Substitutions in a nanobody directed at ribonuclease P protein component 2

The target is ribonuclease P protein component 2 from a Candidatus Bathyarchaeota archaeon.

Target sequence: MCDKEGGGLPRRVRRRYIAVKIDSNQAIKKEEVFYAIWDSILKMFGEYGASQTDLRLIDYDSENRQAILRCSHDALPLVKASIPCVTRIGGGAAAIHIQLVSGTLNSLRRKLTKQTKKSNSAMPR

Starting nanobody, numbered sequentially rather than by an antibody scheme: QLQLVESGGGLVQAGGSMRLSCAASRNPNLVIMGWHRQAPGKQRELVAKILSGKIDYADSVKGRFTISRDNTKNTVYLQMNSLKVEDTAVYYCAAIPGDLIRMYWGQGTQVTVSS

Modelled complex:
Amino acid sequence: MCDKEGGGLPRRVRRRYIAVKIDSNQAIKKEEVFYAIWDSILKMFGEYGASQTDLRLIDYDSENRQAILRCSHDALPLVKASIPCVTRIGGGAAAIHIQLVSGTLNSLRRKLTKQTKKSNSAMPR
Amino acid sequence: QLQLVESGGGLVQAGGSMRLSCAASRNPNLVIMGWHRQAPGKQRELVAKILSGKIDYADSVKGRFTISRDNTKNTVYLQMNSLKVEDTAVYYCAAIPGDLIRMYWGQGTQVTVSS
């Protein structure tokens, strides 16, 4: 029996933002990235787990092969566990790597900009 | 805001056919439309999807099920032939609009295949 929890005011949904890097030899559409992650969550944690994530794709940068996802705070462990399990996107071999996690989009984007500049500055290539 | 409404479910004898329909309540640019199903005691699984014109089927339904889409009506169809008792499930329509990437689901329609 499911009791009524918190019979007072509704709780605010806390959100987490996840920056990921996509590693693939093929051009990948943003919808394919989202579906691959969502499908991995469904396979690992079932319909209830997947439905509780409130997973969204916030931004996709195809040039840098980088995406920003949003999920509920409580689902962060499920989403983080599922991302490394993706091995194919759109029928082609692919990997998805977690870069950063933040409670705010602005903080995430600032950290991504700093991380990108550092990774580029040390390489004469 | 996007709502998906399934229709066409019901009871059918094994070996029979059934056609499911799913209409979107708005006319957004839908990049993915498809069908999933959930049998009692099992996890929801992909049945068929259309992603930017590419069609993908679960192995268990290849050759028996056909997905199609009418873009002018924002409607996706699932033609199910040679139905088996194992196809018994709640069938859910799913869609992803191109402007806000998130998964939208219908309420589901029961398909029951009797022997």

All structures and changes in binding are computational predictions, and none has been confirmed by measurement.

Leucine in place of Ile101, in the nanobody's CDR3, leaves predicted affinity essentially unchanged. Both isomers lie against target Lys30, Glu31, Phe34 and Leu57, but leucine lacks the backbone hydrogen bond to Leu57. New contacts elsewhere, including a salt bridge from binder Lys54 to target Glu32, may compensate. The starting nanobody remains the parent sequence.

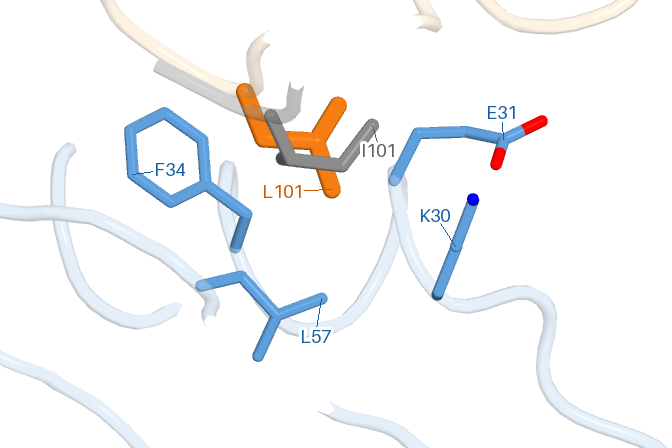
Leucine (orange) in place of Ile101 (gray), with target Lys30, Glu31, Phe34 and Leu57 in blue. These views use one predicted model apiece and draw its polar contacts as dashes; the discussion ignores those that don't recur across predictions.

Threonine in place of Ser52, in CDR2, is computed to be unfavorable. The serine only grazes target Lys29, and the threonine design has no reliably modelled binding mode. So marginal a contact does not explain the cost of an added methyl group.

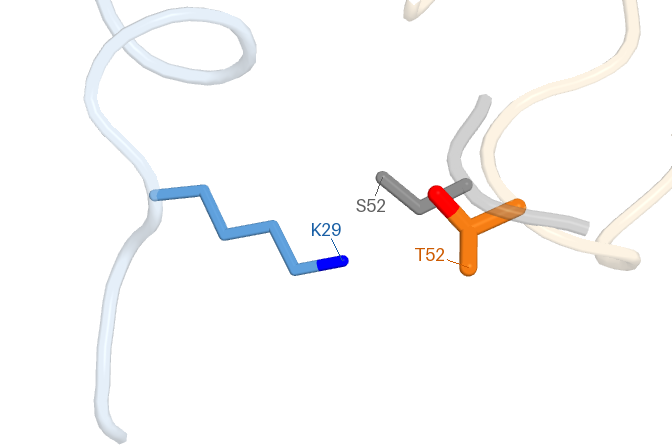
Threonine in place of Ser52, with target Lys29.

Tyrosine in place of Arg102, in CDR3, is neutral in the calculation. The arginine rests against target Arg56 despite their shared positive charge. Tyrosine removes that pairing, touches target Asp54, Leu55 and Arg56, and hydrogen-bonds to Asp54. The apparently better match brings no clear benefit, and arginine is retained.

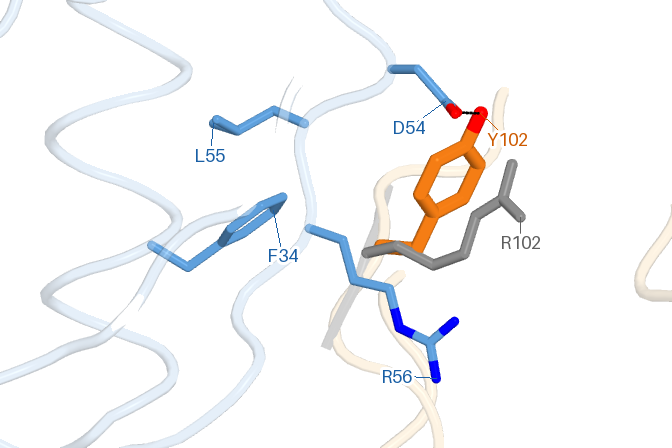
Tyrosine in place of Arg102, with target Phe34, Asp54, Leu55 and Arg56.

With arginine in place of Ser52, predicted affinity holds steady. The longer side chain forms a salt bridge with target Glu31 but also approaches the positive target Lys29, so attraction and repulsion may cancel. The parent sequence is unchanged.

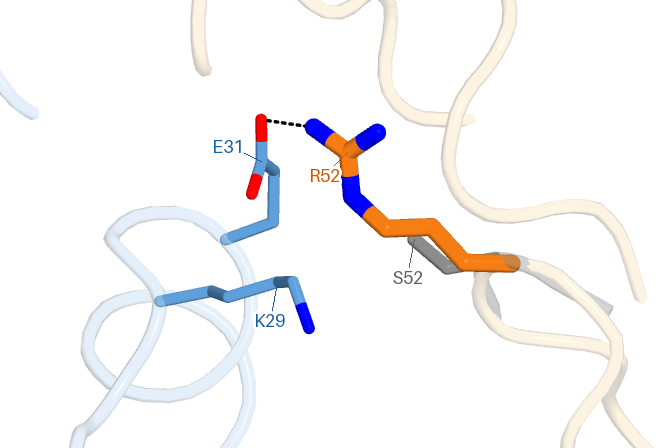
Arginine in place of Ser52, with target Lys29 and Glu31.

Threonine in place of Ile101 is predicted to stabilize the complex. The smaller, polar residue gives up isoleucine's contacts with target Lys30, Glu31, Phe34 and Leu57 and only skims Leu55 and Arg56. The nanobody shifts, however, bringing its Leu100 onto target Phe34 and its Ile32 and Leu51 onto target Glu31. The benefit probably comes from this repositioning, and the design becomes the parent sequence.

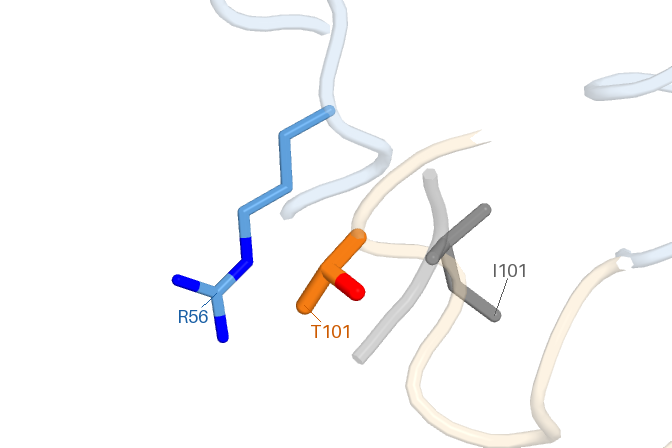
Threonine in place of Ile101, with target Arg56 and the previous binder overlaid on the new pose.

Valine in place of Ile96, in CDR3, makes no appreciable difference to predicted affinity. Although one carbon smaller, valine preserves the contact with target Phe34 and adds one with Tyr35. Either branched aliphatic residue appears to suit this aromatic patch, and isoleucine stays.

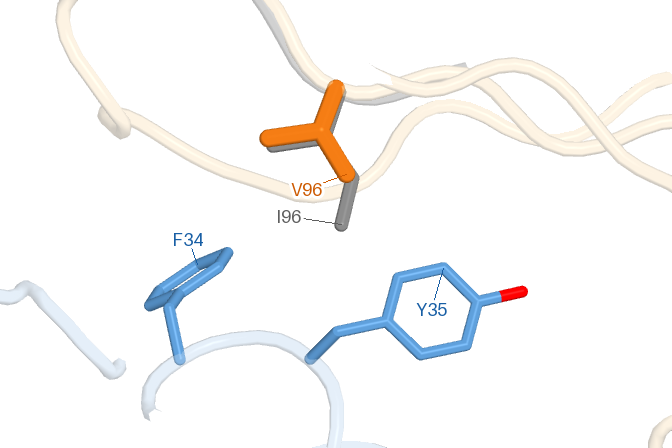
Valine in place of Ile96, with target Phe34 and Tyr35.

Arginine in place of Leu100, in CDR3, is disfavored by the calculation. Leucine sits against target Lys30, Glu31, Phe34 and Leu57, whereas arginine finds no lasting partner, perhaps because target Lys30 and Arg56 repel it. The nanobody moves and makes some new contacts, but loses others, including a hydrogen bond from its His36 to target Tyr35.

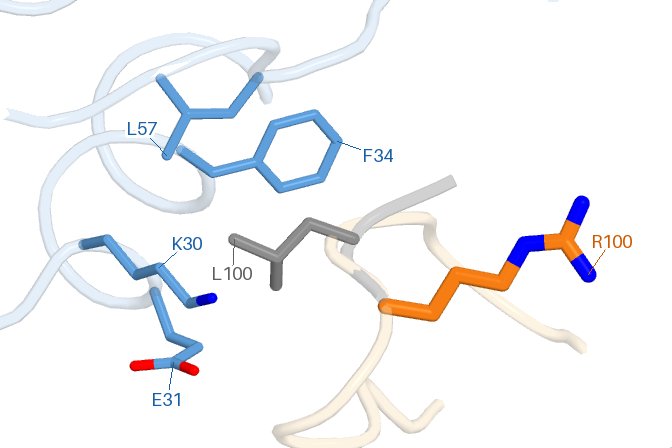
Arginine in place of Leu100, with target Lys30, Glu31, Phe34 and Leu57.

Tryptophan in place of Leu100 is predicted to destabilize the complex. The design cannot be placed on the target with confidence, so its contacts are unknown. The indole ring may be too large for the space that leucine occupies beside target Phe34 and Leu57.

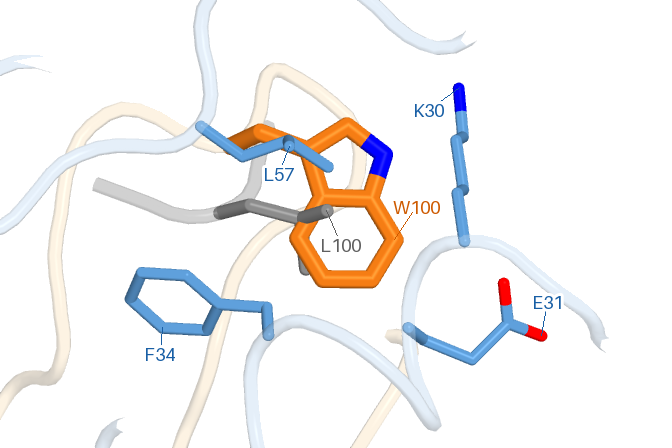
Tryptophan in place of Leu100, with target Lys30, Glu31, Phe34 and Leu57.

With tyrosine in place of Ile96, predicted affinity falls. Isoleucine leans on target Phe34, and no dependable arrangement emerges for tyrosine. Given that valine is tolerated, the position plausibly accepts a compact nonpolar group more readily than a ring bearing a hydroxyl.

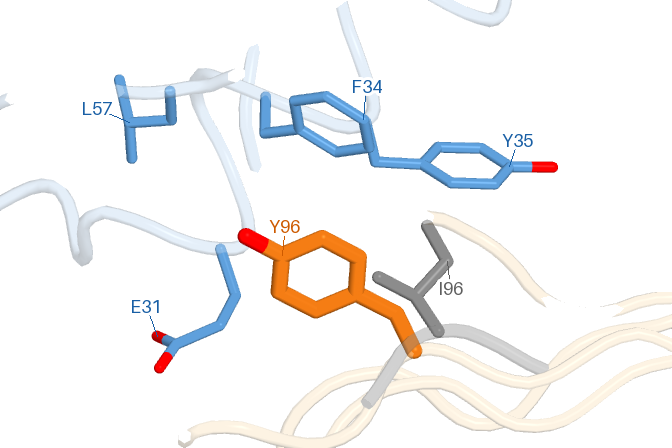
Tyrosine in place of Ile96, with target Glu31, Phe34, Tyr35 and Leu57.

Phenylalanine in place of Met103, in CDR3, is computed to be about neutral. Both side chains cover target Tyr35 and Trp38, suggesting that hydrophobic surface matters more here than exact shape. Contacts from binder Ile32 to target Glu31 and from binder Trp105 to target Leu42 lapse, and the substitution is not carried forward.

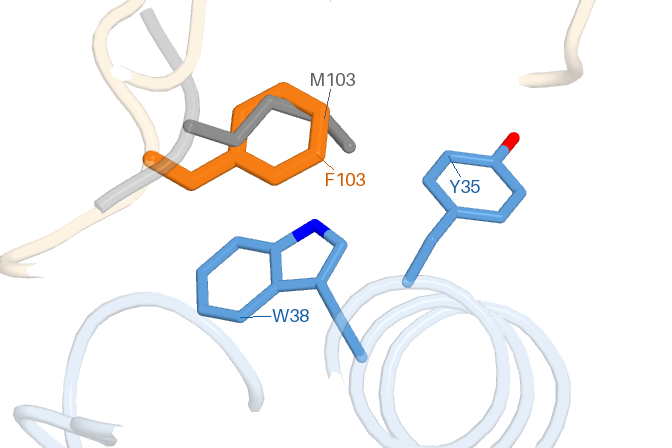
Phenylalanine in place of Met103, with target Tyr35 and Trp38.

Arginine in place of Ile32, in CDR1, is computed to be unfavorable. Isoleucine touches target Glu31 and Tyr35, while arginine keeps only Tyr35 and hydrogen-bonds to it. Binder Leu51 gains contact with that tyrosine, and binder His36 loses its hydrogen bond to it. One possible cost is drawing a charged group out of water without a salt bridge in return.

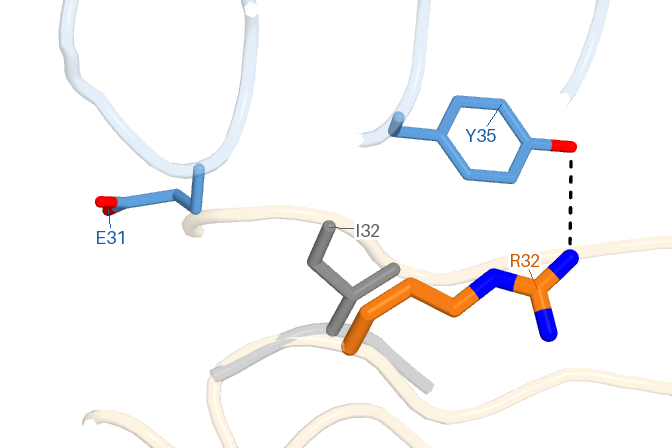
Arginine in place of Ile32, with target Glu31 and Tyr35.

With tyrosine in place of Ile32, predicted affinity rises. The new ring lies against target Tyr35, and binder Ser52 now meets target Glu31 and hydrogen-bonds to it. Binder Leu51 and His36 change as they do in the arginine design, so the advantage more likely reflects the uncharged aromatic contact, the serine's new bond, or both. This design becomes the parent sequence.

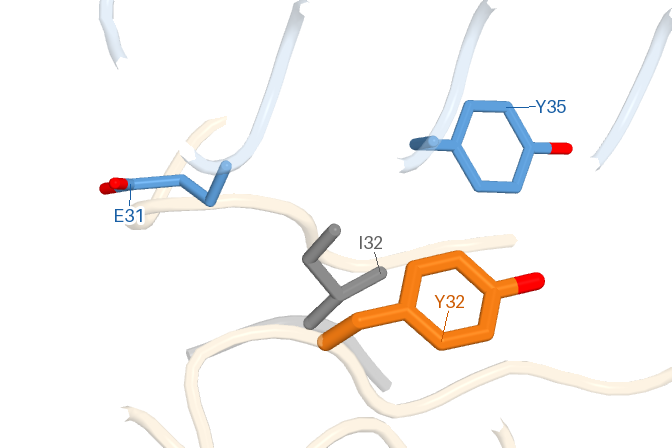
Tyrosine in place of Ile32, with target Glu31 and Tyr35.

Arginine in place of Ser52, on this parent sequence, is disfavored by the calculation. It again forms a salt bridge with target Glu31 close to the positive Lys29. Now, however, it replaces a hydrogen-bonded serine and costs binder Leu51 its contact with Glu31, which may explain why a previously neutral substitution carries a penalty.

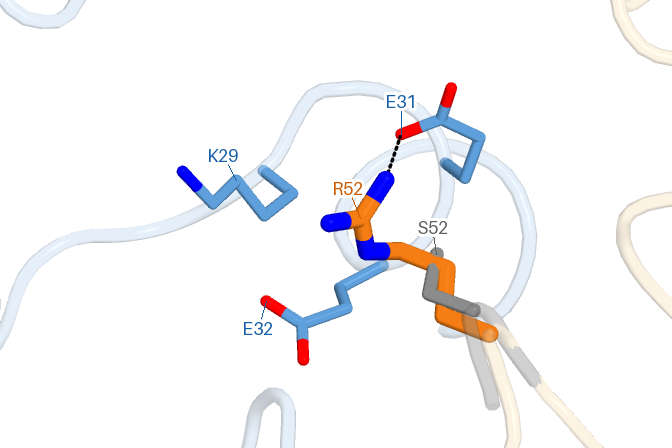
Arginine in place of Ser52, with target Lys29, Glu31 and Glu32.

Threonine in place of Tyr32 is predicted to destabilize the complex strongly. The short side chain makes no persistent contact with the target, and binder Ser52 fits less closely against target Glu31. The hydrogen bond from binder His36 to target Tyr35 returns, but appears to be a poor exchange for the contact between the two tyrosines.

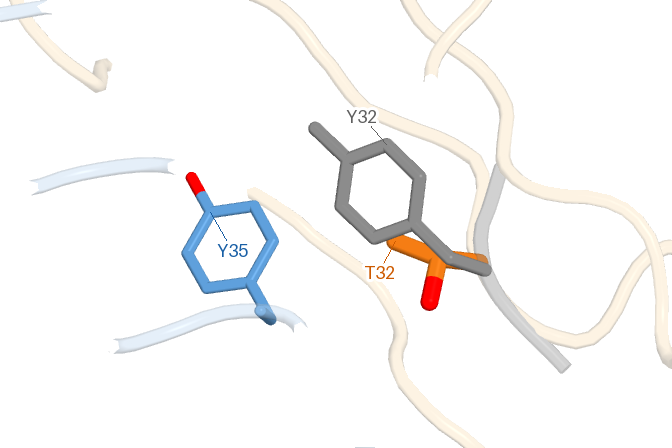
Threonine in place of Tyr32, with target Tyr35.

With tryptophan in place of Ser52, predicted affinity falls sharply. Serine fits against target Glu31 and hydrogen-bonds to it, whereas the tryptophan design yields no trustworthy model of the complex. Crowding at the start of the target helix is a plausible but unverified cause.

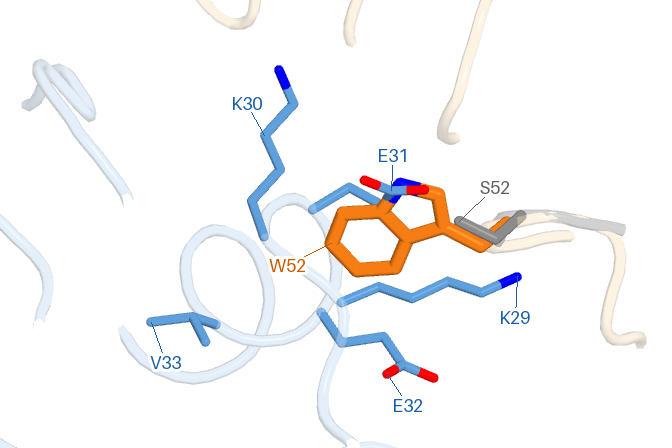
Tryptophan in place of Ser52, overlaid on the earlier design's pose, with target Lys29, Lys30, Glu31, Glu32 and Val33.

Aspartate in place of Leu100 is computed to be strongly favorable. It trades leucine's contacts with target Lys30, Glu31, Phe34 and Leu57 for a salt bridge with target Arg56. Binder Thr101 takes up contact with Phe34, the backbone of binder Gly98 hydrogen-bonds to Lys30, and binder His36 meets target Trp38. A short acidic residue seems to suit this basic neighborhood, consistent with the penalties for arginine and tryptophan. The design becomes the parent sequence.

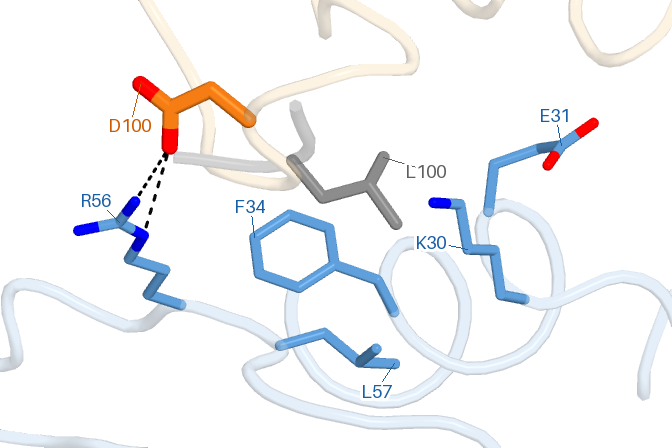
Aspartate in place of Leu100, with target Lys30, Glu31, Phe34, Arg56 and Leu57.

Glutamate in place of Ser52 is heavily disfavored by the calculation. It reaches target Lys29 and Glu32, but puts a negative charge beside target Glu31, where serine offers a hydrogen bond. Binder Leu51 also parts from Glu31. Repulsion and these lost interactions probably account for the result, and serine is retained.

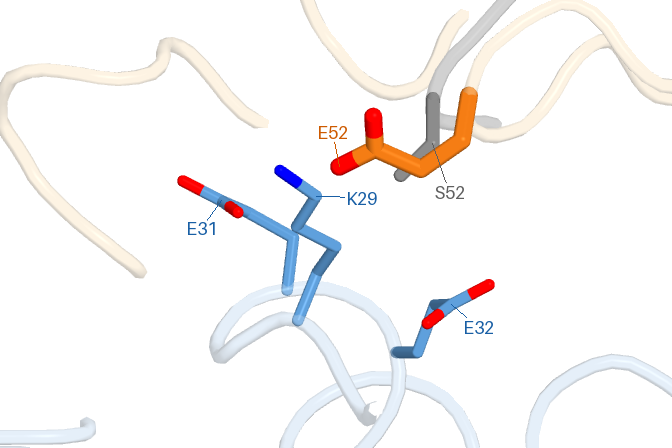
Glutamate in place of Ser52, with target Lys29, Glu31 and Glu32.

The highest-ranked design carries tyrosine in place of Ile32, aspartate in place of Leu100 and threonine in place of Ile101. Its predicted affinity is far above that of the starting nanobody, and its interface is modelled with confidence.

Final sequence: QLQLVESGGGLVQAGGSMRLSCAASRNPNLVYMGWHRQAPGKQRELVAKILSGKIDYADSVKGRFTISRDNTKNTVYLQMNSLKVEDTAVYYCAAIPGDDTRMYWGQGTQVTVSS

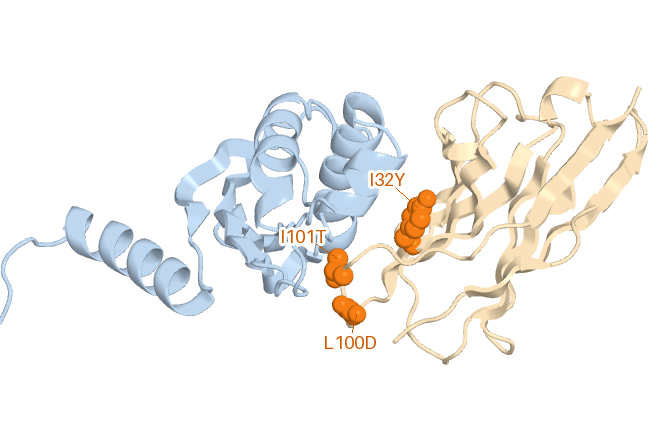
The final complex, with the target in pale blue, the nanobody in pale orange and the substituted side chains as orange spheres.

The predictions favor a binder that covers the target's helical aromatic patch of Phe34, Tyr35 and Trp38. On the nanobody, this means an aromatic ring at position 32, a compact aliphatic residue at 96 and a sizeable hydrophobic one at 103, supported by Leu51 and the framework residues His36 and Trp105. Threonine is preferred at 101, where in the final design it touches target Phe34 and forms a backbone hydrogen bond with target Leu57.

Around this patch, the calculation favors short polar partners: binder Asp100 for target Arg56, and binder Ser52 for target Glu31. The final model also pairs binder Arg102 with target Asp54 and binder Gln38 with target Glu47, although no design isolates those bonds. The predictions argue against arginine or threonine at binder position 32, tyrosine at 96, and arginine or tryptophan at 100. They also discourage enlarging Ser52, especially once its hydrogen bond has formed, since either charge at that position meets a like charge on the target.